# Substitutions in a minibinder against a Brevundimonas DUF4440 protein

The target was a DUF4440 domain-containing protein from Brevundimonas, possibly a single domain of it.

Target sequence: MPAALVAALSLAAFAQPTPLETAVMAADAKLFAVFFEGCDPAGLRAMLTDDFEFFDDRGGRVATDADGFVAQYAVRCQHRSAPDAWRTRREALRDGLAVYPINNYGAVETGEHVFYERQGDGPERRVGRARFTQMWKQEGTEWKLARVFSYDHSALP

Starting minibinder (66 residues): MKLKNLLDAAHEIITLRGMSPSALNELDKIDPDDEEQEAKIEEVIEILKKYPPDPKVIEEIIEKAQ

Modelled complex:
Amino acid sequence: MPAALVAALSLAAFAQPTPLETAVMAADAKLFAVFFEGCDPAGLRAMLTDDFEFFDDRGGRVATDADGFVAQYAVRCQHRSAPDAWRTRREALRDGLAVYPINNYGAVETGEHVFYERQGDGPERRVGRARFTQMWKQEGTEWKLARVFSYDHSALP
Amino acid sequence: MKLKNLLDAAHEIITLRGMSPSALNELDKIDPDDEEQEAKIEEVIEILKKYPPDPKVIEEIIEKAQ
């Protein structure tokens, strides 16, 4: 094997996420796209554990179970179709993202997420960021969000 | 109505429903213990009118702050 080929393989392996990271990142992206950008209460509910909780440094303990959380989401998401509606997009940054197994349960995911905002078809702007920690429960091939902690919010550009 | 209660209600409801981060950023600039309570309450209401898409949400926030 030429030395250049070994170096290229090392770089490719270094860049690839593990199977665990891939699964959790996919579940994360799917759930928060539905939450912030879609309107699918049944789909969101299916991605949450019954005992789901959401703690936010600004909002407090904003969700105490999945049913209540989804009920509030259902009220809000119906208004997204208005032509002048304010819309939010959330992105979990790849830089600094970490996923660790929790034996016989699932995984913990930590990182930084950023928020973008637009009104109607207007331009999108980055409007904030925060740190997050999330617990995911594995049920077979399914991943359900059990806990969200979103903290250290700021309006950084 | 107390400014702190209005800010607390706004932070909770806007966060819970995944609503405007810009509104939350503006609200963060307001000191809940500000001596000018009535003026700051008016300011909070103007922020809520500027960013939230739904007058019903504003009514719910005000109601919760009572």

The site combined target helices (including Gln72, Arg76 and His79), strands (including Val62, Trp86 and Glu117) and loops (including Arg58 and Gly59). Nothing was made or assayed: all structures and binding effects were predicted. Each design introduced substitutions into the template, the best binder up to that point.

## T15N and Y51W

The binder's Thr15, in helix 1, lay against target Asp56, Gly59 and Val62, and its Tyr51, in helix 3, against Trp86. The pair was predicted to reduce binding sharply. No reliable pose emerged, and neither substitution could be singled out.

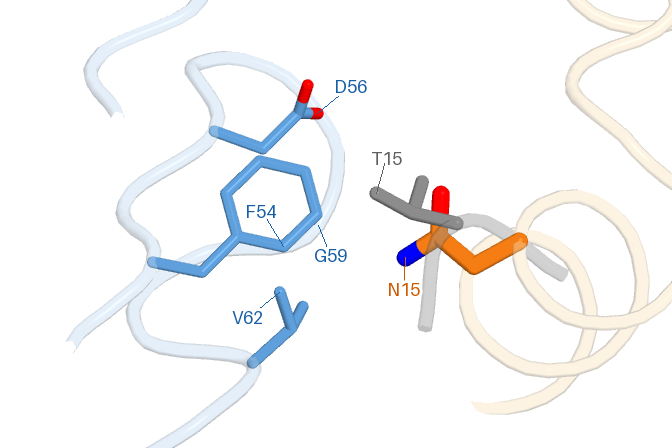
T15N overlaid on the template's pose near target Asp56 and Val62, with the old side chain gray, the new one orange and target residues blue. Here and below, any dashes link polar atoms that lie close in one sampled model; the text goes by what most predictions agree on, which may be fewer bonds.

## P21I

Pro21, in binder helix 2, nestled among target Thr88, Phe115, Glu117 and Val127. With P21I, the modelled complex appeared far less stable than the template's. Its pose was uncertain, but proline's compact ring may have fitted where a branched chain could not.

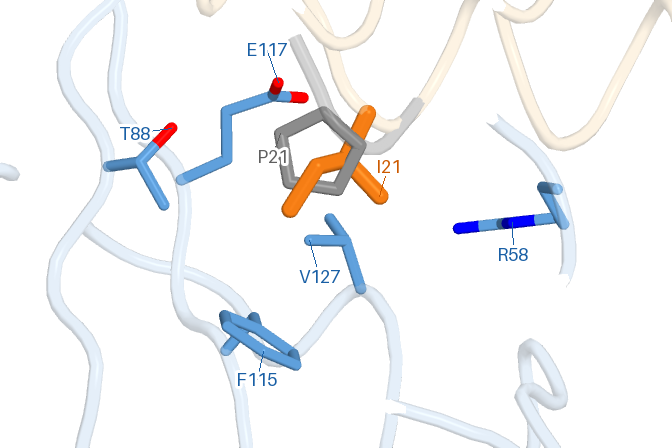
P21I among target Thr88, Phe115, Glu117 and Val127.

## S22L and K50I

The binder's Ser22 hydrogen-bonded to target Glu117, while its Lys50 only grazed Trp86. Together, S22L and K50I greatly hindered predicted binding. No dependable pose was found. Leucine lacks serine's hydroxyl for bonding to the carboxylate, though K50I may also have mattered.

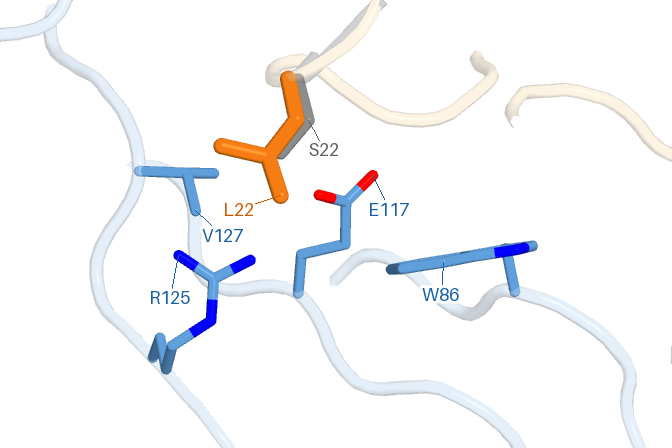
S22L overlaid on the template's pose near target Glu117 and Arg125.

## L16I and N25W

Binder Leu16 touched target Val62, Phe69 and Gln72. Binder Asn25 hydrogen-bonded to Arg58 and the Val127 backbone and touched Ala155. The doubly substituted complex was expected to be much looser than the template's. The binder could not be placed with confidence. Bulky tryptophan probably could not reproduce asparagine's bonds, but its effect was not isolated.

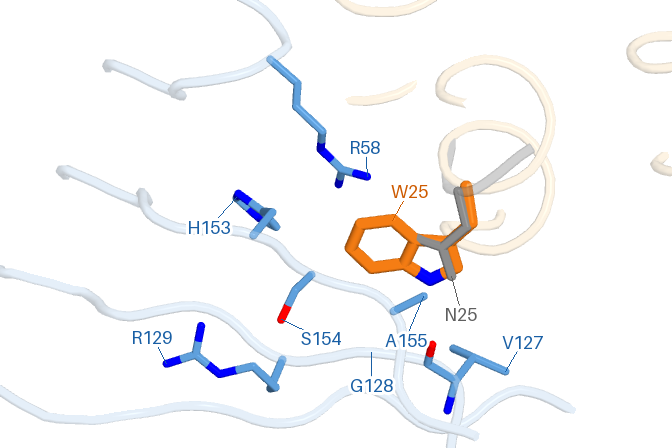
N25W near target Arg58, Val127 and Ala155.

## L16Q

L16Q alone replaced the binder leucine resting on target Val62, Phe69 and Gln72. It boosted predicted binding, and this design became the template. Gln16 gave up Phe69 but kept the other contacts and hydrogen-bonded to the Val62 backbone. Its flexible amide plausibly satisfied an exposed strand edge, as leucine could not.

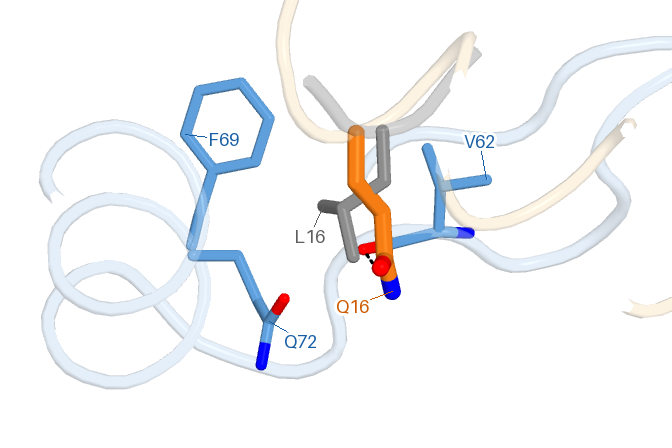
L16Q beside target Val62, Phe69 and Gln72.

## H11R and R17F

Binder His11 leaned on target Arg58. Binder Arg17 hydrogen-bonded to Gln72, touched Val75 and bonded to Arg80 through its own backbone. Carrying both substitutions, the modelled complex appeared about as stable as before, so the template stayed.

Arg11 still met Arg58, and Phe17 kept the backbone bond while shifting to Arg76. Binder Ser22 gained a backbone bond to Glu117, perhaps offsetting the loss of the Gln72 contacts and of binder Asp54's salt bridge with Arg76.

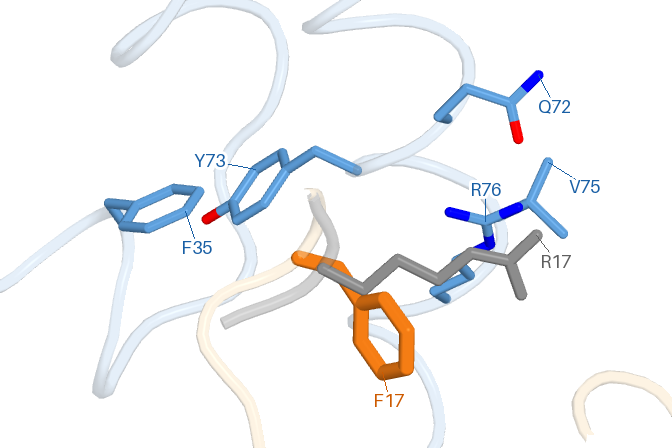
R17F near target Gln72, Val75 and Arg76.

## N25D

N25D put a charge on the binder residue linking target Arg58, Ala155 and the Val127 backbone. It severely hindered predicted binding. Asp25 formed a salt bridge with Arg58 but lost the other two partners, and the binder's Pro21 and Asp54 lost their contacts with Phe115 and Arg76, respectively. Aspartate's side chain cannot donate a hydrogen bond, which likely cost the Val127 link.

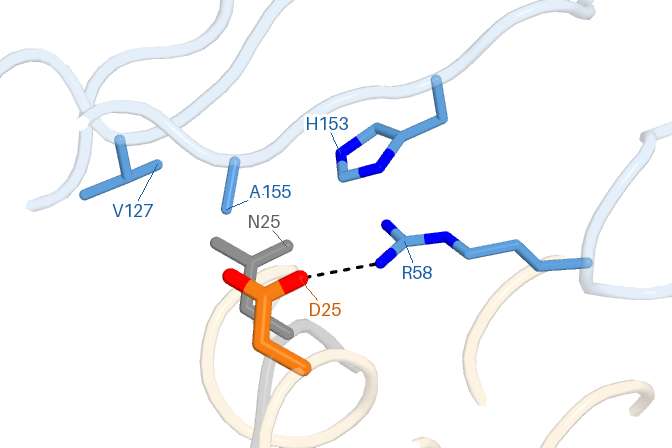
N25D with target Arg58, Val127 and Ala155.

## H11F and E12Q

In binder helix 1, His11 rested on target Arg58, and Glu12 merely brushed Gly59 and Val62. The new complex was predicted to be tighter, and both substitutions were carried forward. Phe11 stayed on Arg58, while Gln12 hydrogen-bonded to the Arg61 backbone. Aromatic rings pair well with arginine and amides with backbone, so either could have contributed.

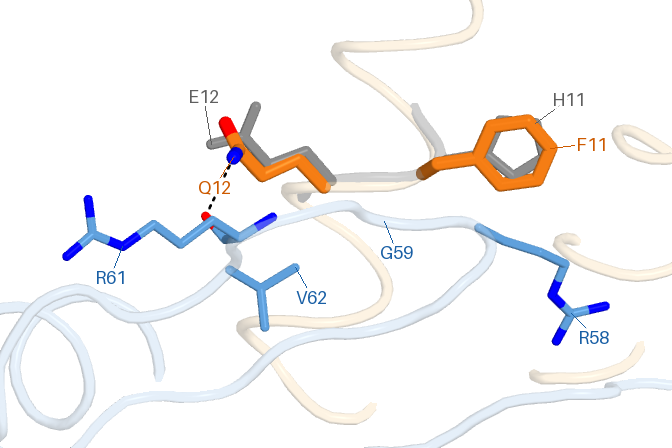
H11F and E12Q beside target Arg58, Gly59, Arg61 and Val62.

## Q16M and E60Q

Binder Gln16 bonded to the target's Val62 backbone and touched Val62 and Gln72, while Glu60, in helix 4, scarcely reached Val75. The pair reduced predicted binding. Met16 kept the packing without the bond, a plausible cause, and Gln60 had no lasting contact. Binder Arg17 also lost its bond to Arg80, and binder Asp54 and Val57 left Arg76.

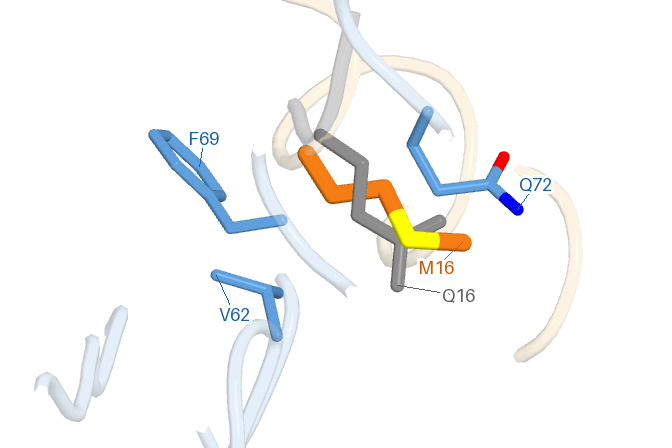
Q16M near target Val62, Phe69 and Gln72.

## R17M and G18T

Binder Arg17 engaged target Gln72, Val75 and Arg80, and the loop residue Gly18 skimmed Phe35, Phe36, Arg80 and Thr88. With both replaced, the modelled complex appeared less stable. Met17 touched only Arg76, although Thr18 met both phenylalanines and bonded to Arg80. Those gains perhaps failed to repay the lost Gln72 contacts, binder Asp54's broken salt bridge or the loss of glycine's flexibility.

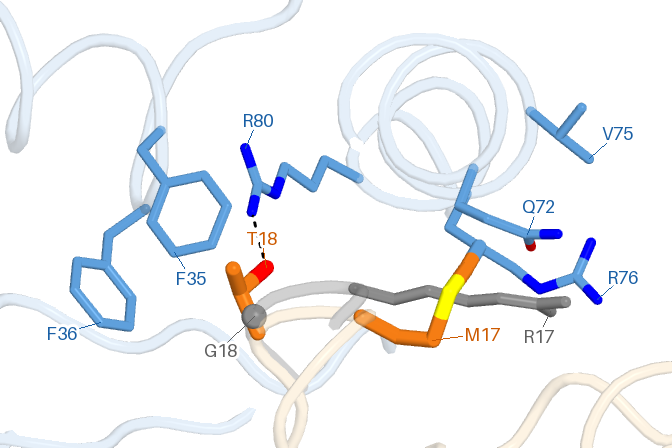
R17M and G18T near target Phe35, Phe36, Gln72, Arg76 and Arg80.

## T15I and P52A

Binder Thr15 sat on target Phe54, Asp56 and Val62, whereas Pro52, in a loop, had no consistent partner. These substitutions helped predicted binding and entered the template.

Ile15 kept the same neighbors, and Ala52 remained unengaged. Binder Gln12 added Val62 packing and a bond to the Gly59 backbone, and binder Lys50's backbone bonded to Trp86, although binder Asp28 lost its salt bridge with Arg58. Isoleucine probably suited the largely nonpolar patch, but P52A may have helped by freeing the loop.

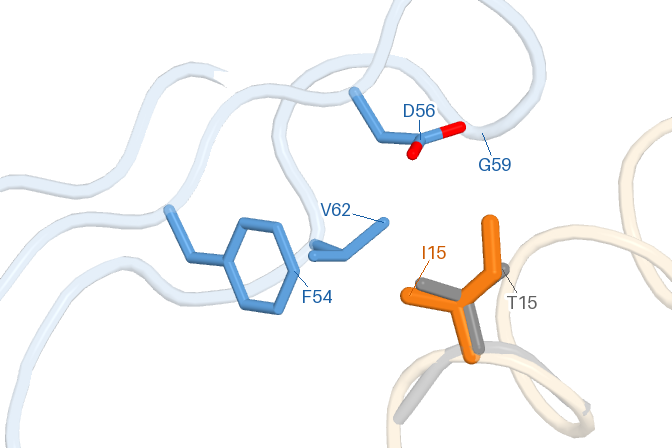
T15I against target Phe54, Asp56 and Val62.

## Y51W and D54I

Binder Tyr51 lay on target Trp86, and binder Asp54 hydrogen-bonded to His79. The resulting complex was predicted to be about as tight as the template's, and neither substitution was kept. Trp51 touched Trp86 and Glu117, while Ile54 packed against Arg76 and His79, perhaps compensating for the lost bond. Tryptophan's tolerance here cast suspicion on T15N in the first design, although the template had since changed.

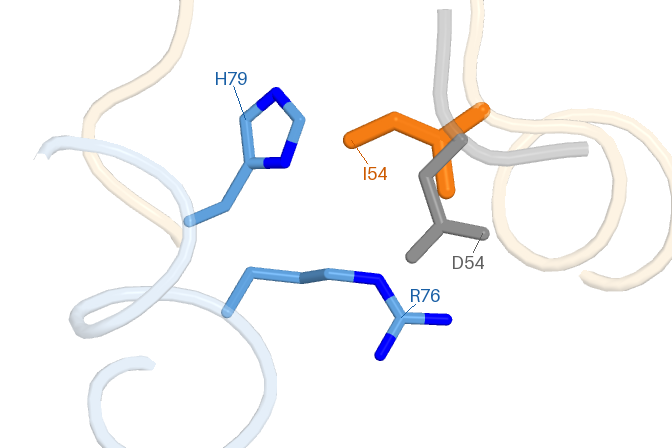
D54I beside target Arg76 and His79.

## Q16H and D28N

Binder Gln16 held the target's Val62 backbone and touched Gln72, and binder Asp28 leaned on Arg58. The pair cut predicted binding sharply. His16 kept the backbone bond and added Phe69, so that bond alone was no guarantee. Asn28 hardly reached Arg58, binder Asn25 lost its bond to it, and binder Gln12 left Val62. Removing the charge near Arg58 or inserting a rigid ring may have been responsible.

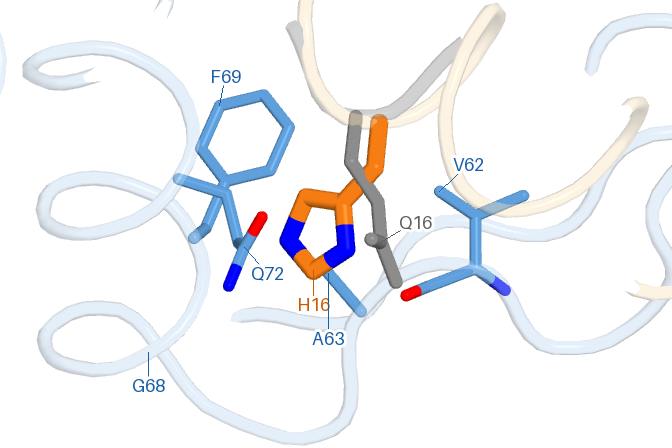
Q16H near target Val62, Phe69 and Gln72.

## R17W and D28Q

Binder Arg17 now bonded to target Gln72 and touched Val75 and Arg76, while binder Asp28 rested on Arg58. With both substitutions, the modelled complex appeared less stable. Trp17 kept Arg76 and bonded to Arg80 through its backbone, but lost Gln72 and Val75. Gln28 stayed on Arg58 and bonded to the His153 backbone. Binder Asn25 again lost Arg58, hinting that Asp28 helped position that arginine.

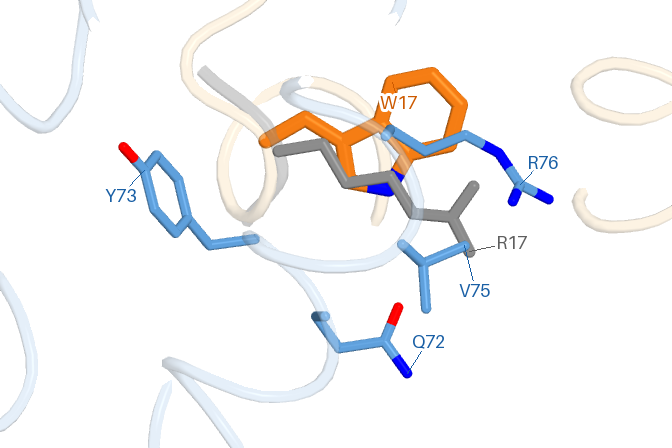
R17W near target Gln72, Val75 and Arg76.

## F11L and Q12D

Binder Phe11 covered target Arg58, and binder Gln12 touched Val62 and bonded to the Gly59 and Arg61 backbone. The substitutions strongly hindered predicted binding. Both new residues barely reached the target. In binder helix 2, Asn25 and Asp28 lost Arg58 and Pro21 lost Glu117, although Ser22 gained a bond to Arg125. Leucine's missing ring and aspartate's short, charged side chain were both plausible causes.

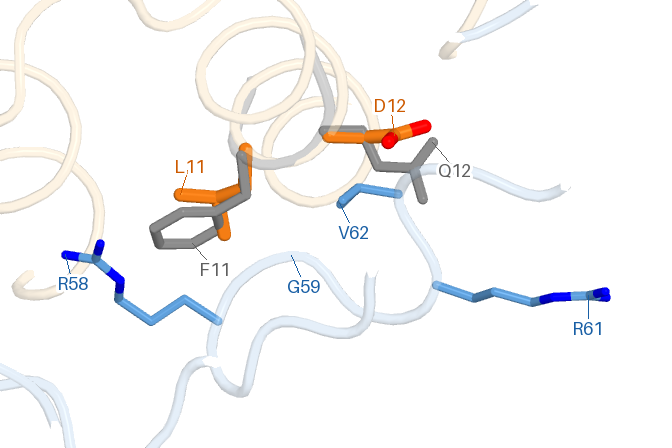
F11L and Q12D beside target Arg58, Gly59, Arg61 and Val62.

## Q16I and Y51N

Binder Gln16 bonded to the target's Val62 backbone, and binder Tyr51 packed against Trp86. The complex bearing both substitutions was expected to be looser. Ile16 touched Val62, Phe69 and Gln72 without that bond, and Asn51 only brushed Trp86. Binder Gln12 lost Arg61 and Val62, and binder Lys50 lost Trp86, suggesting that both regions had weakened.

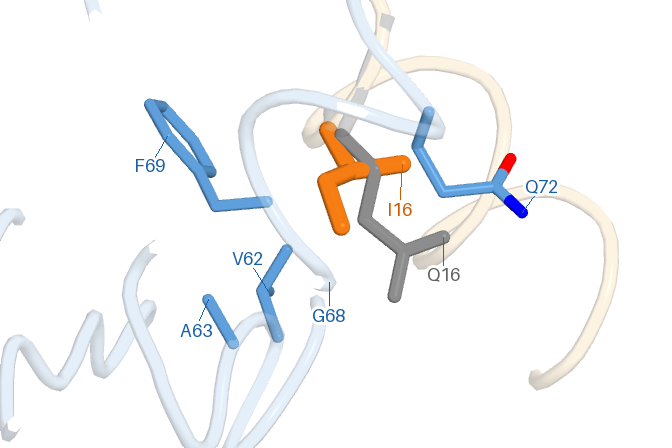
Q16I near target Val62, Phe69 and Gln72.

## R17F and N25F

Binder Arg17 hydrogen-bonded to target Gln72, and binder Asn25 to Arg58 and the Val127 backbone. The two phenylalanines reduced predicted binding. Phe17 met Arg76 and bonded to Arg80 through its backbone, while Phe25 spread over Gly128, His153, Ser154 and Ala155. Since R17F had been tolerated alongside H11R, losing Asn25's bonds was the likelier cause, though this was not isolated.

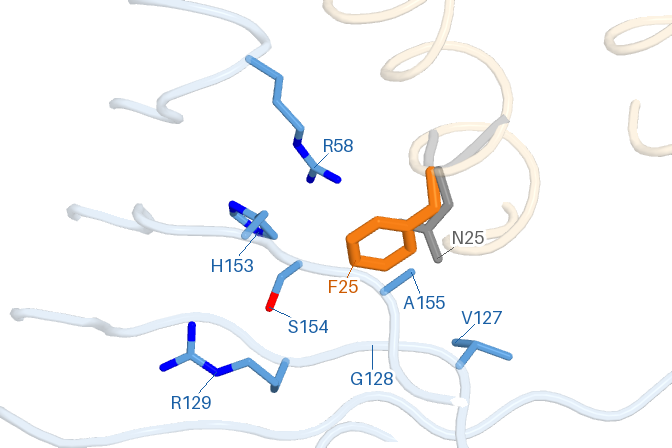
N25F near target Arg58, Val127, Gly128, His153 and Ala155.

## The final design and the target's preferences

The best design carried H11F, E12Q, T15I, L16Q and P52A. It had a confidently modelled interface and was predicted to bind far better than the starting binder.

Final sequence: MKLKNLLDAAFQIIIQRGMSPSALNELDKIDPDDEEQEAKIEEVIEILKKYAPDPKVIEEIIEKAQ

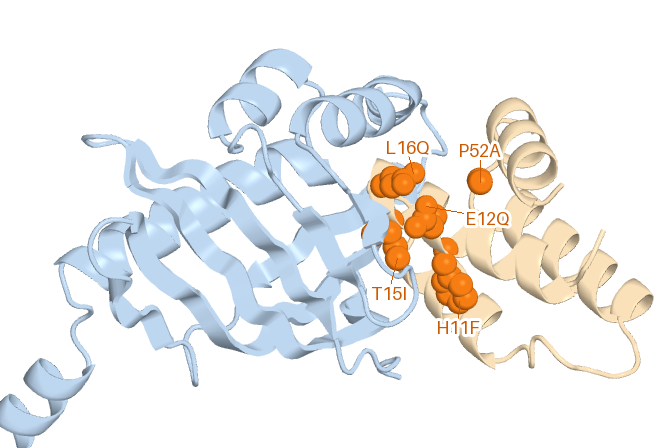
The final complex, with the target pale blue, the binder pale orange and side chains differing from the start as orange spheres.

In binder helix 1, the predictions favored an aromatic ring at position 11 against target Arg58, a nonpolar side chain at 15 over Phe54 and Val62, and glutamines at 12 and 16 bonding to the backbone of the target's Gly59 to Val62 stretch. Arg17, which reached target Gln72, appeared more replaceable, though no design lacking it improved.

In helix 2, they favored keeping compact Pro21 near target Phe115, Ser22's hydroxyl at Glu117, Asn25's amide between Arg58 and Val127, and acidic Asp28 near Arg58. Farther along, an aromatic residue at 51 suited target Trp86.

The predictions argued most clearly against P21I and N25D, each tried alone. Evidence from paired substitutions also discouraged bulky rings at 25, aspartate at 12 and replacing Gln16. Extra packing or a new salt bridge generally did not repay the loss of a well-placed hydrogen bond to the target's backbone.